The starting design is an antibody Fv, a heavy and a light variable domain, modelled against the chromosome partitioning protein ParB, or possibly one domain of it. Every structure and every effect reported here comes from computer prediction, not measurement.

The target sequence is: MAKTTKLTVEFDIEVDGDPYVWRLHRLPQWNYDPSERHGKVLAVRHKEGQREALIEFPPGPKPKFSAPPLKPSQVPERTVAKAIASAIEAGWEPLSRGKPVVIYVDEEGA

The starting design is: VH: QVQLLESGGKLVKPGGSLRLSCAASGFTVSSHNMIWIRQAPGKGLEWISYIGRRNGTTIYADSLMGRFTISRDNAKNSLYLQMNSLRTEDTAVYYCARAEIGATGGFAGRNPIDHWGQGTLVTVSS VL: DIVMTQSPLSLPVTPGEPASISCRSSQSLTTYFGFSLLEWYLQKPGQSPQLLIYLASNRFSGVPDRFSGSGSGTDFTLKISRVEAEDAGVYYCMQTMKSPSTFGGGTKVEIK

Predicted starting complex, target first:
């Protein structure tokens, strides 16, 4: 398996009075072929729920040479909060049952 | 039965202002993302503005250059487009549109437009 | 903005024959999870537009199965397997990946 162990770390966040848990599910991937460029993905659930939202961001800029991988701590908390709000707006029901819902957001989480 | 009915389109001089209204029936306007789309005579469709259902986030096409404002009035179940500093190139039929809600095929957000109004004609001419 | 380019601009079709409309985007519309954020709309003469296809290939409720969408990345196609008179009108693709959403220039399907 590729070196993804840092992607198991979960973080608490409160949005509009509700507790959520999130993790960096996928690192951003840059490629010379634009069709292979993808942004980071956050996985989010309500602390009292099981149904996840998978929140995909747009591709990021070309990384600088030898730049280290994105660390979860580098994702601004305000961006995570906005992404969670966007997922709910899009129809993710955090306390419902069902398969994960995929959401696509902008760079700021909207 | 879902219906969207635009009104307020008329002849206006360049530099003028006009407010378009869209009356929604058969659903609650605040329950859906709402969109204005326009079509100049004999031309194609142009997406121009959007308002989000929960947080009221607004988005505008860059071509508007900050001249238009989308809003809604939940008590009247209506959507509005305030148009200022009108130009001849704003001449178009203006459509009010509603986006579908919920997850479709495991994907949510960025949902397609499932209902369009009949349109209201705005003519900007000297 | 993502530029959407449709071809052909005009497509005269004999009833009962197939039709194919191309839509190309200036950027990939396909997410990591394989969803293509592209829609097809039909505007019949004198009418408001109506949704045909969403997520590149899903038919909207009530749309006949002679309509099909395909494609990914930057290259998308709408096909009508057997054109009927009621299919006349202007077909538009639209991307929803990046705000502002943008339409293609339209393809006018005319029945000969």
């Amino acid at each position: 398996m590729a070196k993804t162990t840092k992607l198991t770390v979960e973080f608490d966040i409160e949005v509009d009075g509700d507790p959520y848990v999130w993790r960096l599910h996928r690192l951003p991937q840059w490629n010379y072929d634009p069709s292979e460029r993808h942004g980071k993905v956050l996985a989010v659930r309500h602390k009292e729920g099981q149904r996840e939202a998978l929140i995909e961001f747009p591709p990021g800029p070309k990384p600088k040479f030898s730049a280290p991988p994105l660390k979860p701590s580098q994702v601004p908390e305000r961006t995570v909060a906005k992404a969670i709000a966007s997922a709910i707006e899009a129809g993710w029901e955090p306390l419902s049952r069902g398969k994960p819902v995929v959401i696509y957001v902008d760079e700021e989480g909207a | 039965q879902v219906q969207l009915l635009e009104s307020g389109g008329k002849l206006v001089k360049p530099g003028g202002s006009l407010r378009l209204s869209c009356a929604a029936s058969g659903f609650t306007v605040s329950s859906h993302n709402m969109i204005w789309i326009r079509q100049a005579p004999g031309k194609g469709l142009e997406w121009i503005s959007y308002i989000g259902r929960r947080n009221g986030t607004t988005i505008y096409a860059d071509s508007l250059m900050g001249r238009f404002t989308i809003s809604r009035d939940n008590a009247k179940n209506s959507l509005y487009l305030q148009m200022n500093s009108l130009r001849t190139e704003d001449t178009a039929v203006y459509y009010c549109a509603r986006a579908e809600i919920g997850a479709t095929g495991g994907f949510a957000g960025r949902n397609p437009i499932d209902h369009w109004g009949q349109g209201t004609l705005v003519t900007v001419s000297s | 903005d993502i530029v959407m380019t449709q071809s052909p601009l005009s497509l005269p079709v004999t009833p009962g024959e197939p039709a194919s409309i191309s839509c190309r985007s200036s950027q990939s519309l396909t997410t990591y999870f394989g969803f293509s954020l592209l829609e097809w709309y039909l505007q019949k003469p004198g009418q408001s537009p109506q949704l045909l296809i969403y997520l590149a290939s899903n038919r909207f409720s009530g749309v006949p199965d002679r309509f099909s969408g395909s494609g990914s990345g930057t290259d998308f196609t709408l096909k009508i397997s057997r054109v009927e008179a009621e299919d006349a009108g202007v077909y538009y693709c639209m991307q929803t990946m990046k705000s502002p959403s943008t339409f293609g220039g339209g393809t006018k399907v005319e029945i000969k």

Residues are numbered sequentially along each chain, not by an antibody scheme. Binder residues are marked heavy or light.

The Fv sits across a target strand and a neighbouring helix. In CDR-H3, heavy Gly106 and Ala108 form backbone hydrogen bonds with target Val102 on the strand. Heavy Phe107 and Arg110 and light Thr31, Leu37 and Met97 gather around target Tyr104. From CDR-H2, heavy Arg53 and Arg54 meet the helix at target Ile88 and Glu89. CDR-L1 adds three aromatic rings, light Tyr32, Phe33 and Phe35, along the face of the target's strands. This design is the current lead until a swap improves on it.

The first step changes light phenylalanine 33 to alanine, which likely loses on binding against the current lead by a wide margin. The phenylalanine packs against target Val41, Leu54, Glu56 and Val102, bringing one ring into contact with several strands. Alanine keeps none of these contacts and touches target Tyr104 instead, in a shifted pose. Heavy Arg53 and Arg54 give up contacts with target Glu89, and heavy Arg53 finds target Gly91, Trp92 and Glu93. The ring probably both covers a largely nonpolar patch and holds the Fv in place. The swap is dropped.

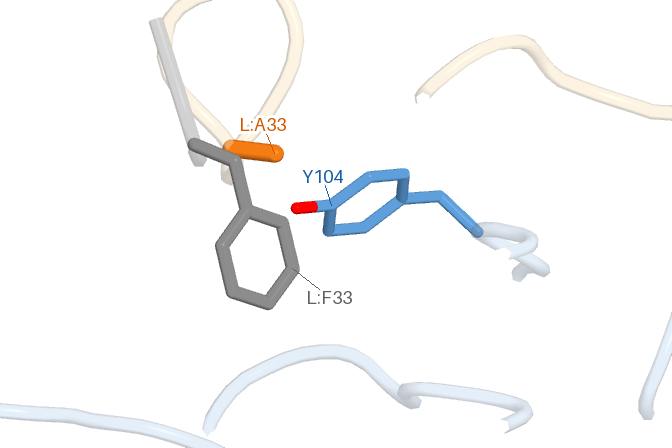
Light phenylalanine 33 to alanine beside target Tyr104, with the old binder laid onto the new pose, the old side chain gray, the new one orange and target residues blue. These views use one predicted model apiece and draw its polar contacts as dashes; the description keeps to bonds found in a majority of the models.

With light threonine 30 changed to histidine, the binder is predicted to grip the target less tightly. The threonine only grazes target His38, and the histidine does little more, brushing target Ser35 and His38. Elsewhere, heavy Asn111 gains a hydrogen bond to the backbone of target Ala90, but heavy Ala108 stops packing on that residue and light Phe35 leaves target Val102. The larger side chain may disturb the loop while adding no firm contact of its own. The current lead stays.

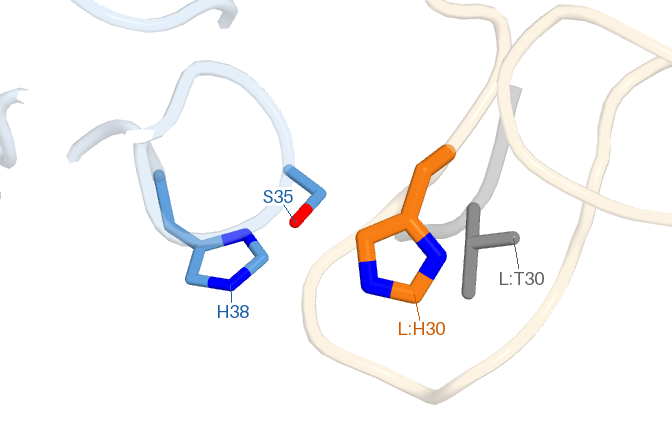
Light threonine 30 to histidine, with target Ser35 and His38.

Changing light threonine 30 to isoleucine seems to hurt predicted binding. Isoleucine makes the same glancing contact with target His38. On the other chain, heavy Asn33, Arg53 and Asn55 gain polar contacts with target Glu89, Glu93 and Asp16 respectively, while heavy Arg54 stops packing on Glu89. These contacts do not clearly explain the loss. Since histidine and isoleucine both fall short, the loop may prefer threonine's small size or its hydroxyl, and threonine is kept.

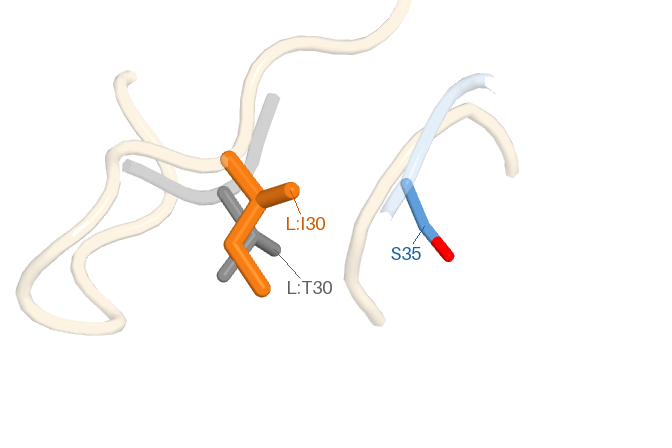
Light threonine 30 to isoleucine, with target Ser35.

The next swap is light phenylalanine 35 to lysine, and predicted binding worsens. The ring rests on target Val102, whereas lysine finds no stable partner. Heavy Phe107 also loses its packing on target Tyr104. A flexible, charged side chain is a poor cover for a valine, and the second loss suggests that the ring helps support CDR-H3 as well. The swap is set aside.

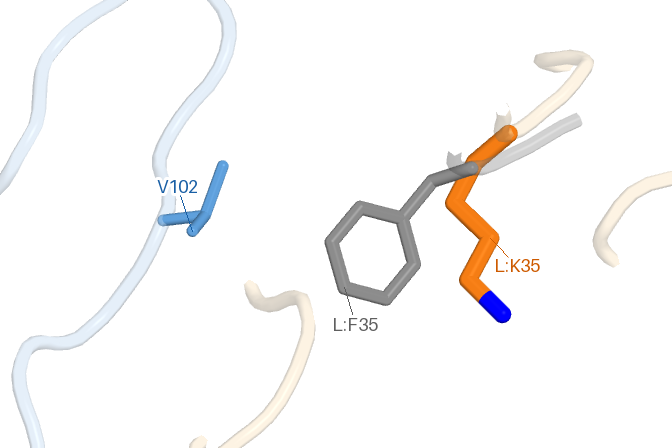
Light phenylalanine 35 to lysine, with target Val102.

Against the current lead, light threonine 31 to phenylalanine likely loses heavily on binding. Threonine packs on target Tyr104. Phenylalanine touches both Tyr104 and target Val105, but with the Fv in a different pose. The ring may not fit the original arrangement, so its extra contact is no sign of a better interface. The lead is unchanged.

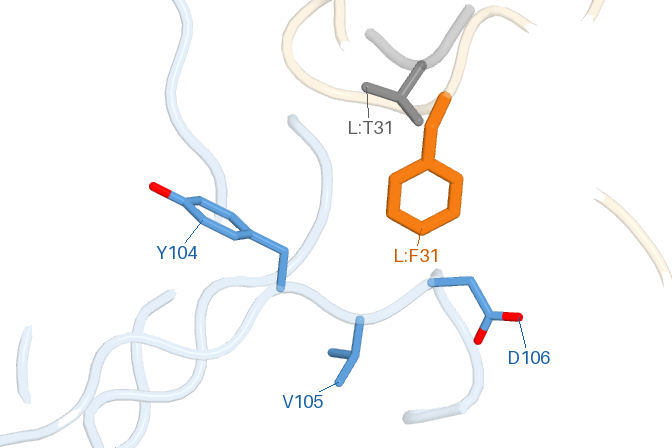
Light threonine 31 to phenylalanine, with target Tyr104, Val105 and Asp106 and the old binder laid onto the new pose.

The form with light threonine 31 changed to asparagine is expected to grip far less tightly. Where threonine sits against target Tyr104, the variant cannot be placed reliably, so its contacts cannot be read. Asparagine is close to threonine in size, which means bulk alone cannot account for both results here. The position probably depends on threonine's particular branched shape, with its methyl and hydroxyl groups. Threonine stays.

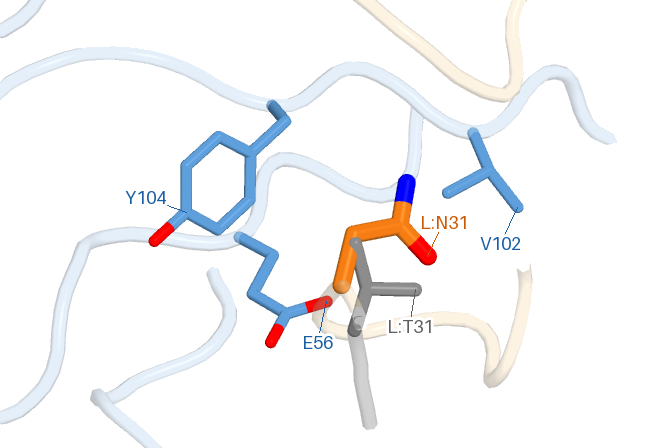
Light threonine 31 to asparagine, with the variant laid onto the earlier design's pose and target Glu56, Val102 and Tyr104 drawn.

Swapping heavy glycine 52 to aspartate seems to hurt a great deal in the prediction. Glycine lies just within reach of target Glu89, while aspartate skims target Ala110 instead. Heavy Ala108 gains a backbone hydrogen bond with target Tyr104, and light Ser28 packs on target Ser35, suggesting a rearranged interface. A plausible cause is repulsion between the new carboxylate and that of target Glu89. The swap is not carried forward.

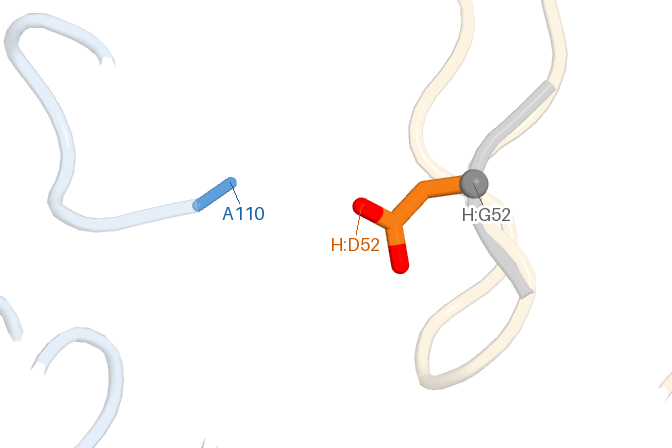
Heavy glycine 52 to aspartate, with target Ala110 and the old binder laid onto the new pose.

For light phenylalanine 33 to leucine, predicted binding worsens sharply. The ring's packing on target Val41, Leu54, Glu56 and Val102 gives way to a complex with no dependable pose. Leucine is hydrophobic too, but smaller and not flat. Taken with the alanine result, this suggests that the patch needs the breadth of an aromatic ring, so phenylalanine is retained.

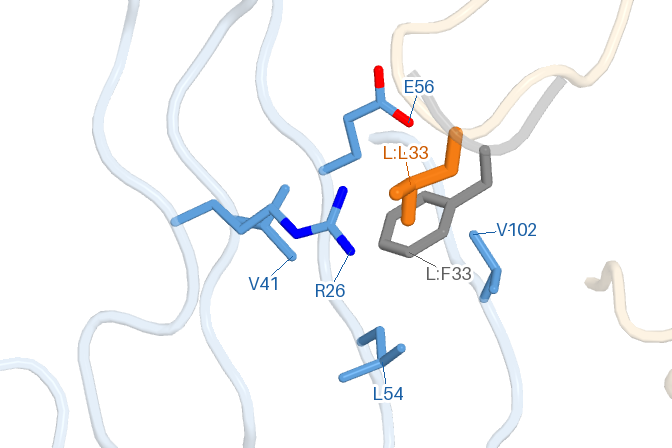
Light phenylalanine 33 to leucine, with target Arg26, Val41, Leu54, Glu56 and Val102.

Light tyrosine 32 to leucine likely loses on binding to the current lead. Leucine preserves the packing on target Arg26 and His38, along with the hydrogen bond from its own backbone to target Glu56. What disappears is tyrosine's hydrogen bond to Arg26. That bond is the likeliest explanation, although the swap removes the ring and the hydroxyl together and cannot separate their roles. Tyrosine stays.

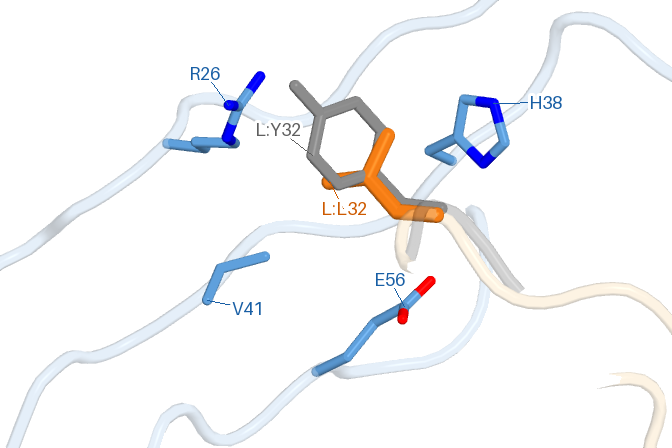
Light tyrosine 32 to leucine, with target Arg26, His38, Val41 and Glu56.

With light serine 99 changed to arginine, the binder is predicted to grip more tightly. This CDR-L3 serine has no lasting contact with the target. Arginine reaches far enough to form a hydrogen bond with the backbone of target Ala110, the final residue of the sequence shown. A long, positive side chain plausibly suits this acidic end of the target, and it displaces no existing contact. This variant becomes the current lead.

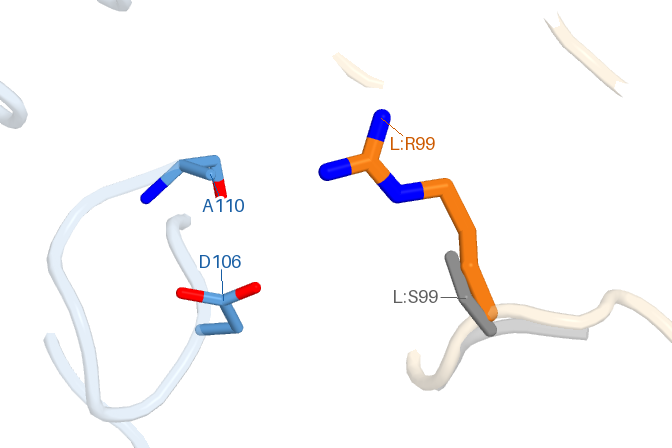
Light serine 99 to arginine, with target Asp106 and Ala110.

On that background, heavy glycine 52 to lysine seems to do little to predicted binding. Lysine turns glycine's faint contact with target Glu89 into real packing, but neighbouring heavy Arg53 loses its hydrogen bond to the backbone of target Ile88. The two effects may cancel. Because a long side chain is tolerated, the earlier aspartate result more likely reflects charge than lack of room. The current lead keeps its glycine.

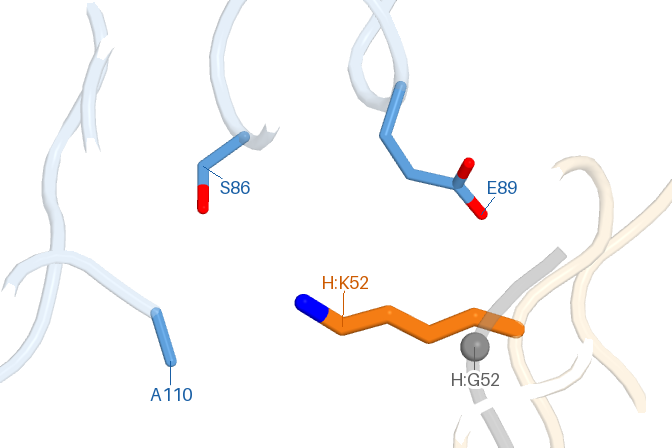
Heavy glycine 52 to lysine, with target Ser86, Glu89 and Ala110.

The swap of heavy proline 112 to isoleucine comes next, and predicted binding improves. Neither residue holds a contact with the target, so the effect appears indirect. Heavy Tyr50 now packs on target Glu89 and forms a hydrogen bond to it, and heavy Gly102 gains a backbone hydrogen bond with target Ala90. In exchange, the backbone of heavy Arg53 loses its bond to Glu89, and light Arg99 loses its bond to target Ala110. Removing proline's backbone constraint may let CDR-H3 settle better against the helix. The current lead now carries both light Arg99 and heavy Ile112.

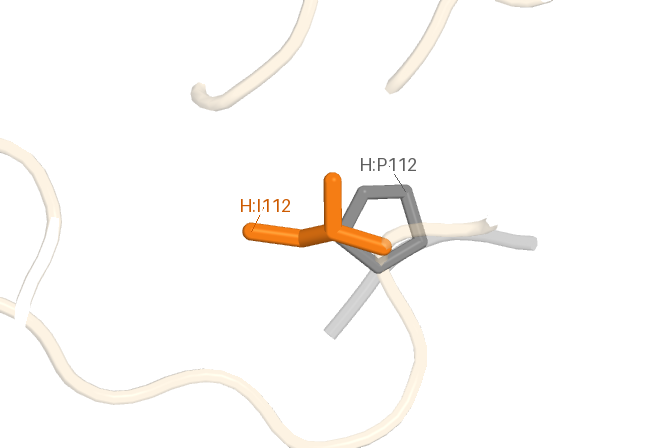
Heavy proline 112 to isoleucine, with no target residue near enough to be drawn.

Against the current lead, heavy threonine 57 to asparagine likely ties on binding. Both residues only brush target Glu89, and no other contact changes. Trading one small polar side chain for another seems to matter little at this edge of CDR-H2, and the swap is not adopted.

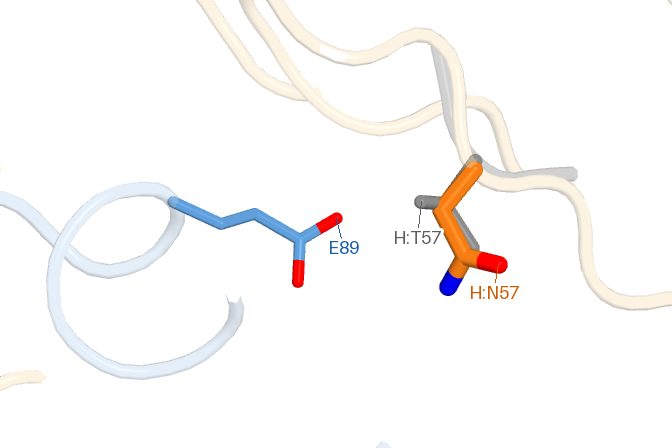
Heavy threonine 57 to asparagine, with target Glu89.

The form with heavy asparagine 55 changed to lysine is expected to grip about as tightly as the current lead. Asparagine is marginally in contact with target Ala85. Lysine packs on target Asp16 and forms a salt bridge with it, and light Arg99 gains a salt bridge with target Glu89. These pairs may be too exposed to repay the cost of shedding water and fixing long side chains in place. The lead stays as it is.

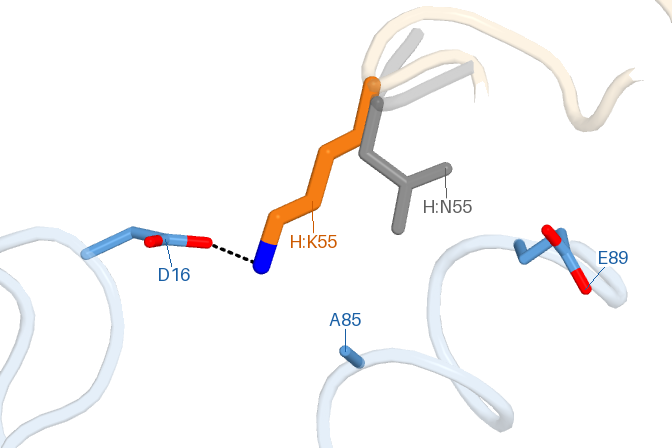
Heavy asparagine 55 to lysine, with target Asp16, Ala85 and Glu89.

The best design overall carries two swaps, light serine 99 to arginine and heavy proline 112 to isoleucine. It is predicted to bind far better than the start, with a confidently modelled interface.

Its sequence is: VH: QVQLLESGGKLVKPGGSLRLSCAASGFTVSSHNMIWIRQAPGKGLEWISYIGRRNGTTIYADSLMGRFTISRDNAKNSLYLQMNSLRTEDTAVYYCARAEIGATGGFAGRNIIDHWGQGTLVTVSS VL: DIVMTQSPLSLPVTPGEPASISCRSSQSLTTYFGFSLLEWYLQKPGQSPQLLIYLASNRFSGVPDRFSGSGSGTDFTLKISRVEAEDAGVYYCMQTMKRPSTFGGGTKVEIK

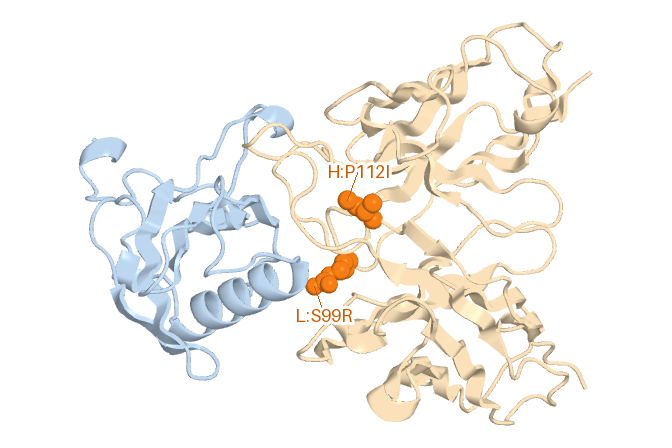
The whole final complex, with the target pale blue, the binder pale orange and the side chains that differ from the start shown as orange spheres.

Against this target, the predictions favor an aromatic CDR-L1: a broad ring at light 33 over target Val41, Leu54, Glu56 and Val102, another at light 35 on Val102, and tyrosine at light 32 to bond with target Arg26. Threonine beats the alternatives tried at light 30 and 31. In the best model, CDR-H3 keeps its backbone pairing with target Val102, and heavy Phe107 packs along the strand to Tyr104. Target Glu89 is met by hydrogen bond donors and positive charge from heavy Tyr50, Arg53 and Arg110.

The predicted gains come from positions that start without a stable contact: arginine at light 99, although its new bond does not persist in the best model, and isoleucine in place of proline at heavy 112. The predictions argue against replacing the CDR-L1 rings with the nonaromatic residues tried, enlarging light 30 or 31, or putting an acid at heavy 52 beside target Glu89. They also show no clear reward for extra salt bridges at the rim.